The target was a YbhB/YbcL family Raf kinase inhibitor-like protein from Actinomycetota.

Target sequence: MRRVATITLSCLLLMVVGGCRNDGRALRPATPDQTESISVPIPSSTDDPTFVDPDGIDDAVTSTITLPPAAPVLLVTAPWRTGAAIDARYTCDGLNVSPALSWSAAPAGTVEIAITLSDLDAPGFAHWVIAGIPPQSIALDEATVPLDAYEATNGLDDIGYTGPCPPAGSTHRYAITVHYLDNATGLDNGTPATELIAAITSAQTASAEVTGTFSRN

Starting minibinder sequence: QYDFGELPETLRELLRRAYDFFRDMRNGAPVTPAEYEEFQAYVYRELAALGVTPAEFRQELRANEPALAAE

This is the structural model for those sequences.
């Protein structure tokens, strides 16, 4: 038993030892790094700041009137490049755990973040729908759900993540989407995925997406 | 899903700290991404010591919201 949605015996797990004693290595281990390492991940890494050495070189560029503010690009990062194969670790053929993710800081006006895993070739099956993530959140470790977030019932009637699992002999495309919402979804753990997705869609003002593929024999 | 007082004391204290943190954050307390991640990491360490999974904790947090909010 992993960390998966079968954790429906959560009360039994409190009574039954064994299920969650994975030595912390399975979740966000209690590393000091995780508690204090977030410094300046996003804004400093990109472009040349506009502090140019000689003013004379960039006079046309220093004219702030000619440069509209660049719209921020919203990204989500998974353990695969967009369009690449998803490692079996995150699928029904492996550990079936949610991948580590990171995403762009929320745009102004965001009050909640949601994340979905969708099968672009079978959109009626819910793989993972999570909401209630605060706008301050910018990353998740593998197999982790923020403590103040909640997850829908997936297409297997379990709460939480179930990974890519296309029919034998097929290849499907999957998308992880980070949704930035201007209104709270206001639902609960175990909400039907269709209801939570509708709330997400209704409140979304921006999103970021990464795609991958998975093939089964 | 009642009887918040019947939970182990250490778990009740952790639930109260988490409820207050998230409530204050929703109400506009200025929490940075680093502070949010540090609080998450703190709770995860406490849960590991208690033998409670994060999923069980989230369920208890929701189930006991009325008791937590009443104080």
């Amino acid at each position: 038993m992993r960390r998966v949605a079968t954790i429906t015996l959560s009360c039994l797990l409190l009574m039954v030892v064994g299920g969650c004693r994975n030595d912390g290595r399975a979740l966000r281990p209690a590393t000091p790094d995780q508690t204090e390492s977030i410094s300046v991940p996003i804004p400093s890494s990109t472009d040349d700041p506009t502090f140019v050495d000689p003013d004379g070189i960039d006079d046309a560029v220093t004219s702030t009137i000619t440069l509209p503010p660049a719209a921020p690009v919203l990204l989500v990062t998974a353990p695969w490049r967009t369009g690449a194969a998803i490692d079996a670790r995150y699928t029904c053929d492996g550990l079936n755990v949610s991948p580590a993710l990171s995403w762009s800081a929320a745009p102004a006006g965001t009050v909640e973040i949601a994340i979905t895993l969708s099968d672009l070739d079978a959109p009626g099956f819910a793989h993972w729908v999570i909401a209630g993530i605060p706008p301050q959140s910018i990353a998740l470790d593998e197999a982790t759900v923020p403590l103040d977030a909640y997850e829908a019932t997936n297409g297997l009637d379990d709460i939480g993540y179930t990974g890519p699992c296309p029919p034998a002999g097929s290849t499907h495309r999957y998308a992880i989407t980070v949704h930035y919402l201007d209104n709270a979804t206001g639902l609960d753990n175990g909400t039907p995925a269709t209801e939570l997705i509708a709330a997400i869609t209704s409140a979304q003002t921006a999103s970021a997406e990464v795609t991958g593929t998975f093939s089964r024999n | 899903q009642y009887d918040f007082g019947e939970l182990p004391e250490t778990l009740r204290e952790l639930l109260r700290r988490a409820y207050d943190f998230f409530r204050d954050m929703r109400n506009g307390a200025p929490v940075t991404p680093a502070e949010y991640e540090e609080f998450q990491a703190y709770v995860y360490r406490e849960l590991a010591a208690l033998g409670v999974t994060p999923a069980e904790f989230r369920q208890e947090l929701r189930a006991n919201e009325p008791a937590l909010a009443a104080e």

All structures, and all gains, losses and neutral effects, were computed rather than measured.

## Design 1

Asp3Pro/Glu38Ala replaced binder residues in a loop and in helix 2, neither in steady contact with the target. Introduced into the starting binder, the pair produced a predicted gain in binding, and this became the working design. The pose shifted, but neither new residue engaged the target, leaving the gain unexplained.

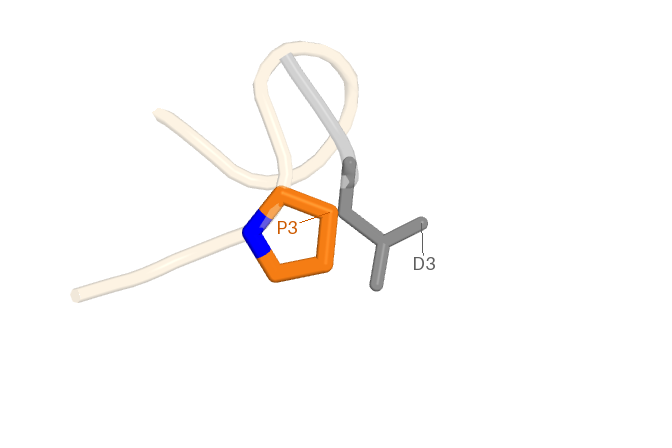
Asp3Pro, with the old side chain gray and the new orange; target residues, blue elsewhere, were too distant to draw. These views use one predicted model apiece and draw its polar contacts as dashes; the description keeps to bonds found in a majority of the models.

## Design 2

Thr32Ile/Ala48Ile changed a loop threonine that grazed target Gln136 and a helix 2 alanine with no lasting contact. Modelled binding dropped. Neither isoleucine held a target contact, so the interface offered little explanation.

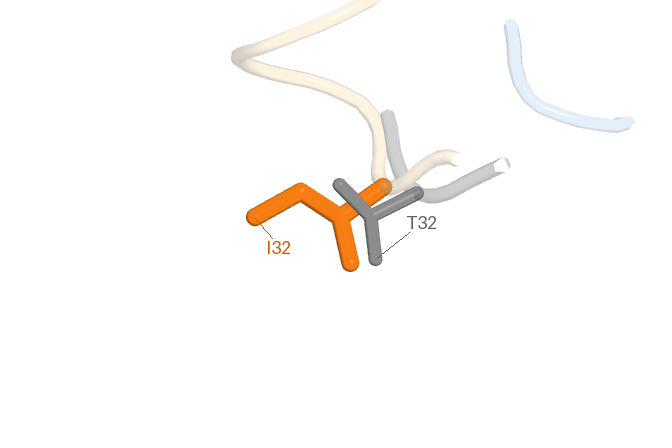
Thr32Ile, with no target residue near enough to draw.

## Design 3

Gln40Asn/Tyr44Arg altered two helix 2 residues resting on target Leu147. The glutamine also hydrogen-bonded to the target's Leu147 backbone and Asp148, while the tyrosine touched Thr144 and bonded to the Val145 backbone. The complex was predicted to be looser than with the working design. All these hydrogen bonds disappeared, although binder Arg26 gained a salt bridge to target Asp148. Asparagine may have been too short, but its effect was not isolated.

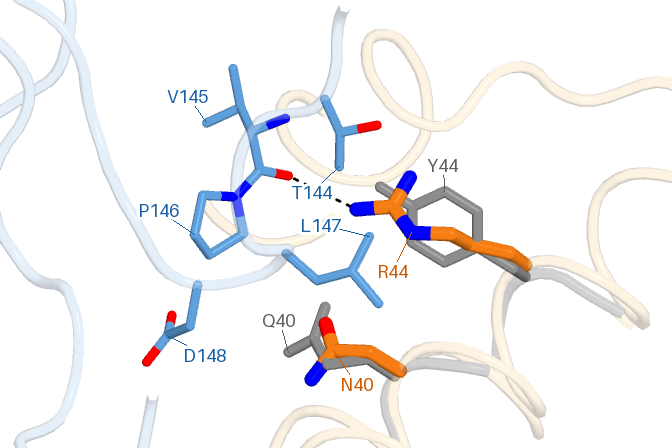
Gln40Asn/Tyr44Arg beside target residues Thr144 to Asp148.

## Design 4

Glu37Asp/Arg58Tyr replaced a helix 2 glutamate salt-bridged to target Arg25 and a helix 3 arginine lying against target Val145 and Leu147. In short, much worse binding was predicted. The binder could not be placed reliably, so the cause remained unresolved.

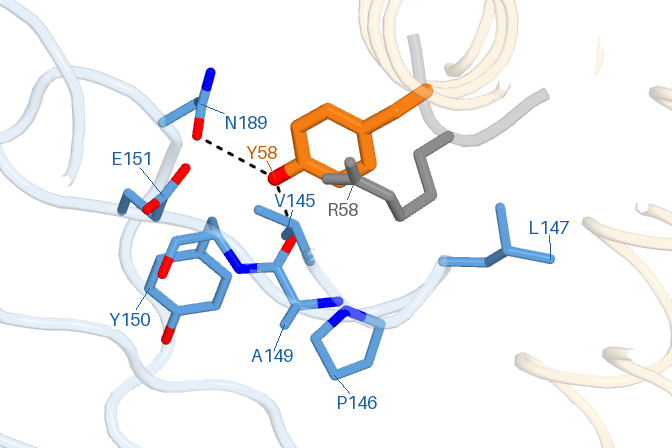
Arg58Tyr near target Val145, Leu147 and Tyr150.

## Design 5

Phe22Met removed a helix 1 ring that contacted target Leu147 and Asp148. In the working design, it produced a computed loss in binding. Methionine kept both contacts, but the pose moved, and target Asp148 lost its packing with binder Tyr36 and its hydrogen bond with binder Gln40. The rigid ring probably helped keep these groups aligned.

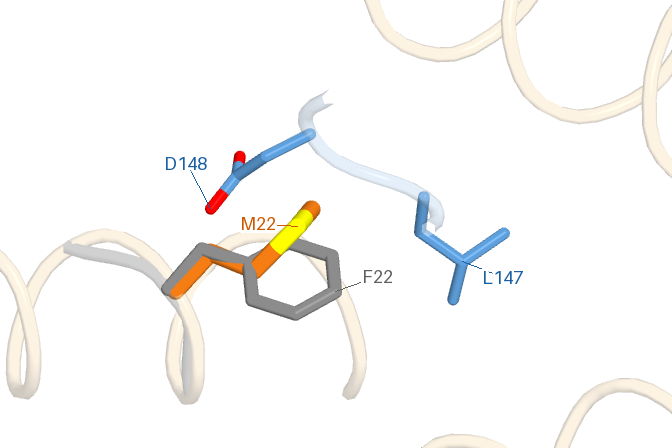
Phe22Met beside target Leu147 and Asp148.

## Design 6

Ala49Arg was tried at a helix 2 position without stable target contacts. Binding held steady in the model, and the replacement was not kept. Despite a shifted pose, arginine found no partner either, which plausibly explained the neutral effect.

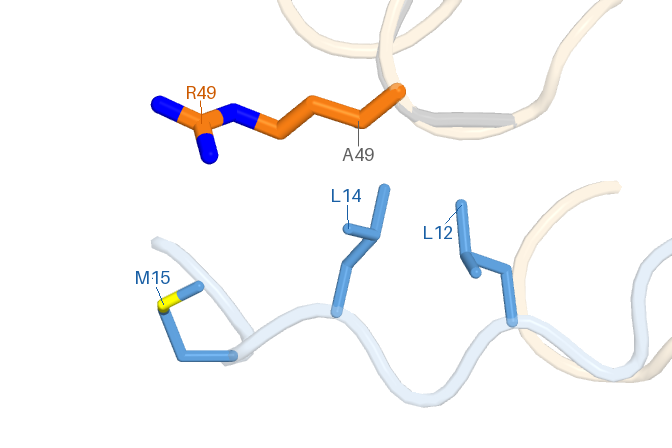
Ala49Arg with target Leu12, Leu14 and Met15.

## Design 7

Pro33Phe/Gln40Val changed the helix 2 proline that met target Gln136 and Ile138, and the glutamine bonded to target Leu147 and Asp148. The resulting complex was expected to be far looser. Phenylalanine lay against target Ser137 and Ile138, while valine touched Leu147 without hydrogen bonding. Binder Tyr36 lost hold of target Ser137 and Asp148, and a new salt bridge from binder Arg26 to Asp148 apparently could not compensate.

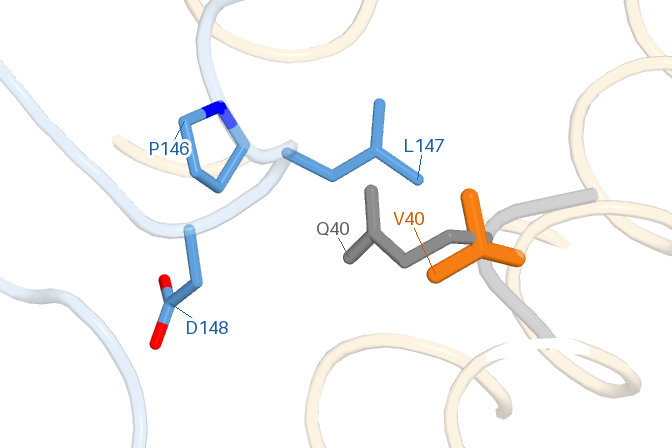
Gln40Val beside target Pro146, Leu147 and Asp148.

## Design 8

In helix 3, Pro54Ile/Arg58Thr replaced a proline that brushed target Leu147 and the arginine spanning target Val145 and Leu147. The prediction, in brief, was much worse binding. Isoleucine remained peripheral, threonine reached only Leu147, and binder Gln40 lost its bond to target Asp148. Arginine's length may have mattered, though losing the proline could also have contributed.

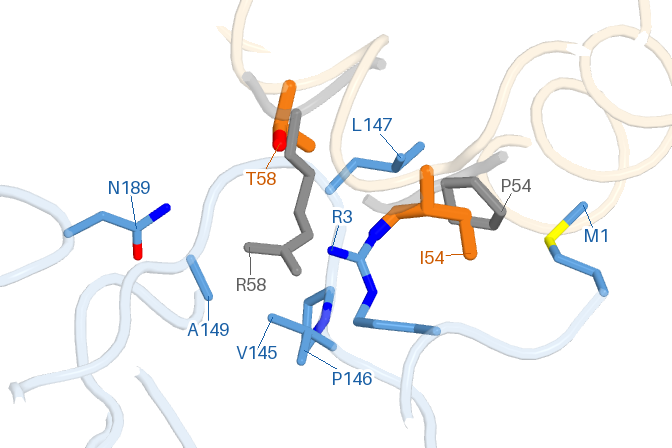
Pro54Ile/Arg58Thr near target Val145, Pro146 and Leu147.

## Design 9

Met25His exchanged the helix 1 methionine nestled against target Pro134 and Gln136. It produced a large predicted loss in binding. No dependable pose emerged, suggesting that a polar ring was a poor substitute for a flexible, nonpolar chain on this patch.

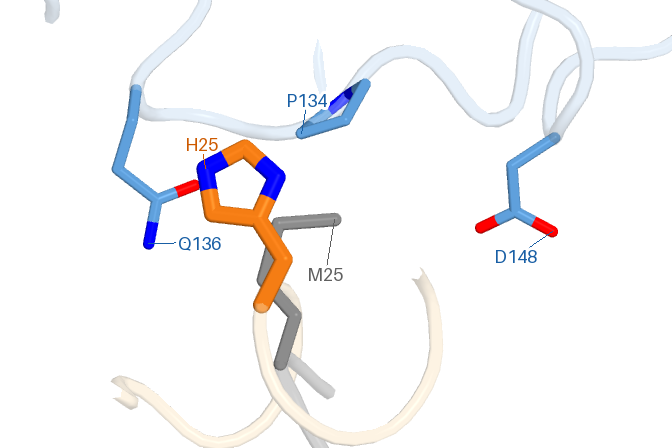
Met25His with target Pro134, Gln136 and Asp148.

## Design 10

Phe22Arg put a charged chain in place of the binder ring adjoining target Leu147 and Asp148. Modelled binding fell sharply. Arginine touched Asp148 without forming a salt bridge and lost Leu147, while binder Tyr36 and Gln40 gave up the same contacts as with Phe22Met. Covering the leucine seemed more valuable than offering the aspartate an opposite charge.

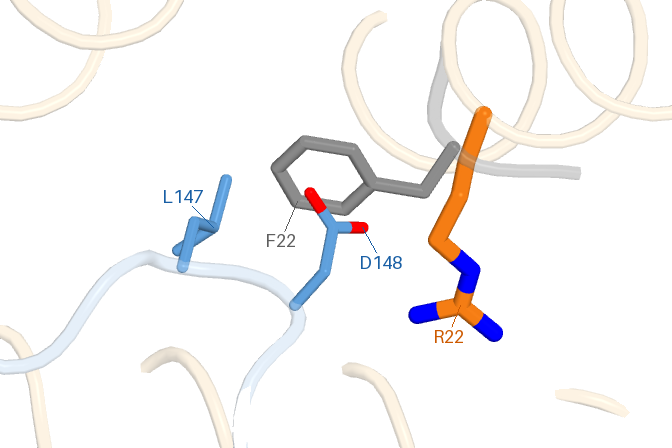
Phe22Arg beside target Leu147 and Asp148.

## Design 11

Pro33Leu/Tyr36Leu replaced the proline beside target Gln136 and Ile138, and a helix 2 tyrosine that lay across target Pro134, Ser137 and Asp148, hydrogen-bonding to the last. The complex was predicted to be far looser, and its arrangement was uncertain. Leucine's lack of a ring and hydroxyl was a plausible cause, but could not be separated from the loss of proline.

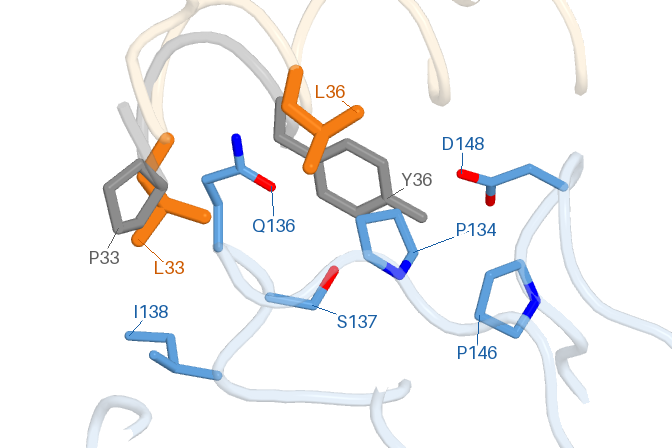
Pro33Leu/Tyr36Leu near target Pro134, Ser137, Ile138 and Asp148.

## Design 12

Pro54Leu/Arg58Ala changed the helix 3 proline at the edge of target Leu147 and the arginine covering target Val145 and Leu147. Put briefly, binding was expected to be much worse. No trustworthy pose was obtained. Alanine presumably lacked the necessary reach, although binder Arg58 was never replaced alone.

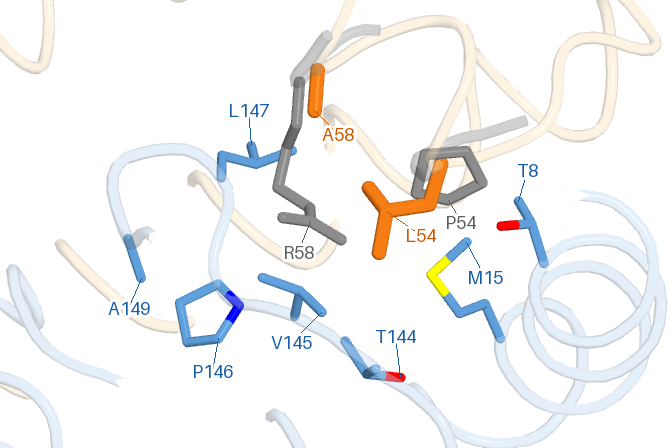
Pro54Leu/Arg58Ala near target Thr144, Val145 and Leu147.

## Design 13

Glu37Arg reversed the charge of the helix 2 residue paired with target Arg25. It produced a computed gain in binding and entered the working design. In a shifted pose, the arginine leaned on target Leu27 and formed a salt bridge with target Asp141. Its length and positive charge probably suited this acidic loop residue.

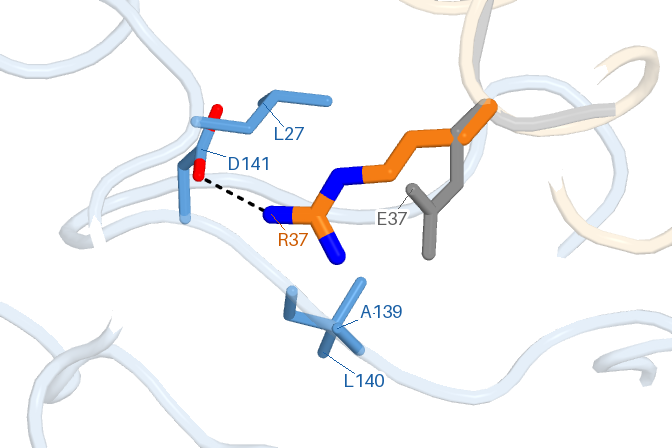
Glu37Arg with target Leu27, Ala139, Leu140 and Asp141.

## Design 14

Tyr44Arg/Asn64His replaced the tyrosine that touched target Thr144 and Leu147 and bonded to the Val145 backbone, along with a helix 3 asparagine lacking steady contacts. Binding rose in the model, and both replacements were carried forward. Arginine preserved the backbone bond and the Leu147 packing, whereas histidine found no partner. Arg44 had only skimmed the target in design 3, so its fit probably depended on the surrounding binder residues. Neither replacement could be credited alone.

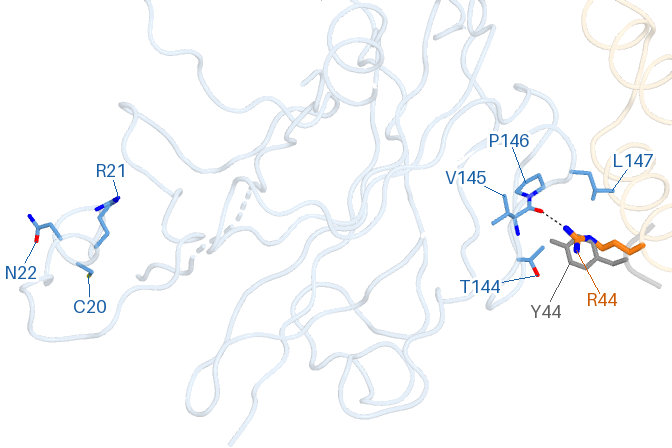
Tyr44Arg beside target residues Thr144 to Leu147.

## Design 15

Phe22Trp enlarged the helix 1 ring set against target Leu147 and Asp148. The complex was predicted to be far looser than with the working design. Tryptophan retained both contacts in an altered pose. Its bulk may have displaced the binder, but the contacts alone did not account for the loss.

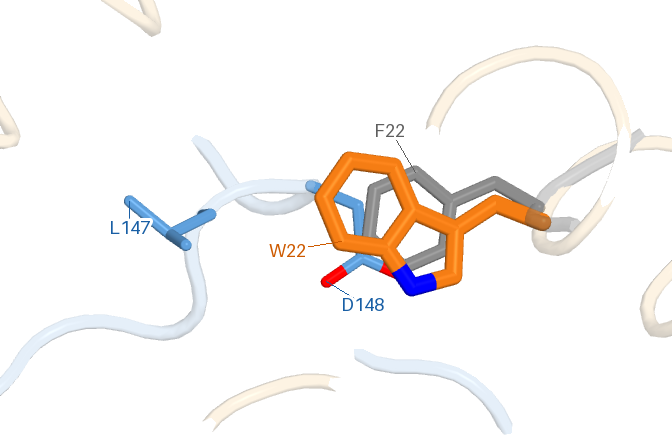
Phe22Trp beside target Leu147 and Asp148.

## Design 16

Phe22Met/Pro66Lys removed the same ring from target Leu147 and Asp148, together with a helix 3 proline that had no regular target partner. The short answer was worse predicted binding. Methionine kept both contacts, and lysine formed a salt bridge with target Asp188. That bridge apparently did not offset the cost of methionine seen in design 5.

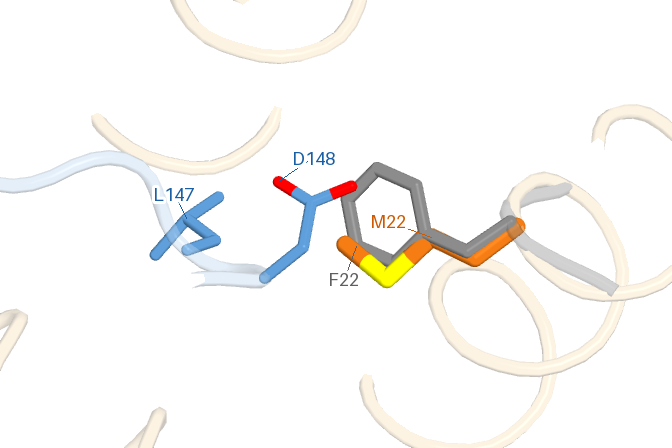
Phe22Met with target Leu147 and Asp148.

## Design 17

Thr10Glu/Ala49Arg added charges in helices 1 and 2, at positions with no persistent target contact. The pair produced no net change in predicted binding and was not retained. The pose moved, but both side chains stayed unengaged, consistent with design 6.

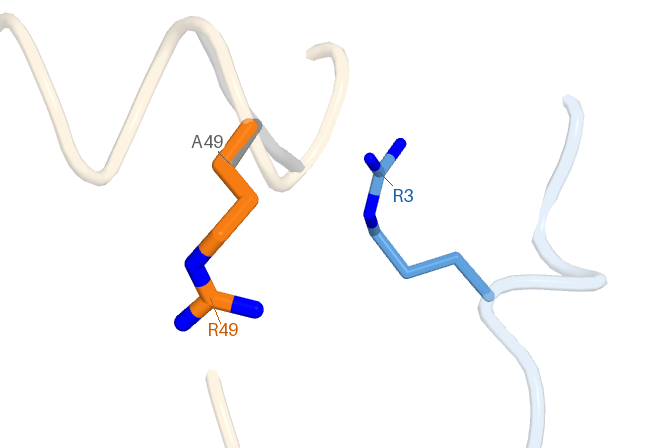
Ala49Arg with target Arg3.

## The final design

The best binder overall was design 14, which carried Asp3Pro/Glu37Arg/Glu38Ala/Tyr44Arg/Asn64His. It was predicted to bind far better than the starting sequence, through a confidently modelled interface.

Final sequence: QYPFGELPETLRELLRRAYDFFRDMRNGAPVTPAEYRAFQAYVRRELAALGVTPAEFRQELRAHEPALAAE

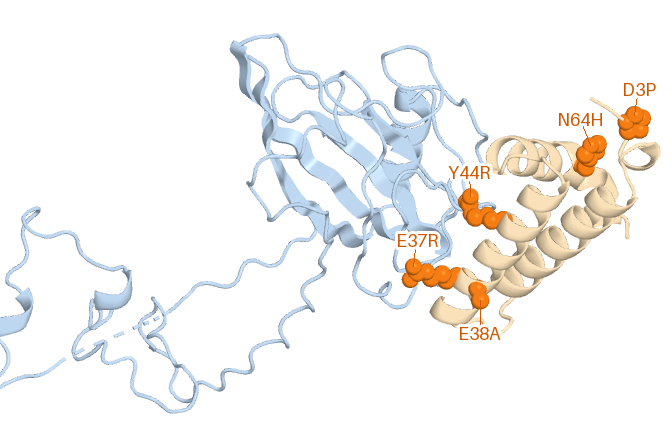
The final complex, with the target pale blue, the binder pale orange and side chains differing from the start as orange spheres.

## What the target favored

The predictions favored a binder that surrounded Leu147, in a target loop, with Phe22, Gln40, Val43, Arg44 and Arg58. Phenylalanine was preferred at binder position 22, and a long arginine apparently at 58. Hydrogen bonds framed this packing, from binder Tyr36 and Gln40 to target Asp148, and from Gln40 and Arg44 to the target backbone, suggesting a need for donors with sufficient reach. Nonpolar binder residues covered the adjacent patch, with Met25 on target Pro134 and Gln136, and Pro33 on target Ile138. Positive charge was favored at binder position 37, facing target Asp141. Binder Arg62 similarly paired with target Asp188, but neither it nor Val43 was varied.

The predictions disfavored flexible, charged or larger replacements for binder Phe22, and histidine at position 25. They also disfavored every paired replacement that shortened Gln40 or removed Pro33, Tyr36, Pro54 or Arg58, although individual costs remained unresolved. New salt bridges brought no net predicted benefit when these central residues were disturbed.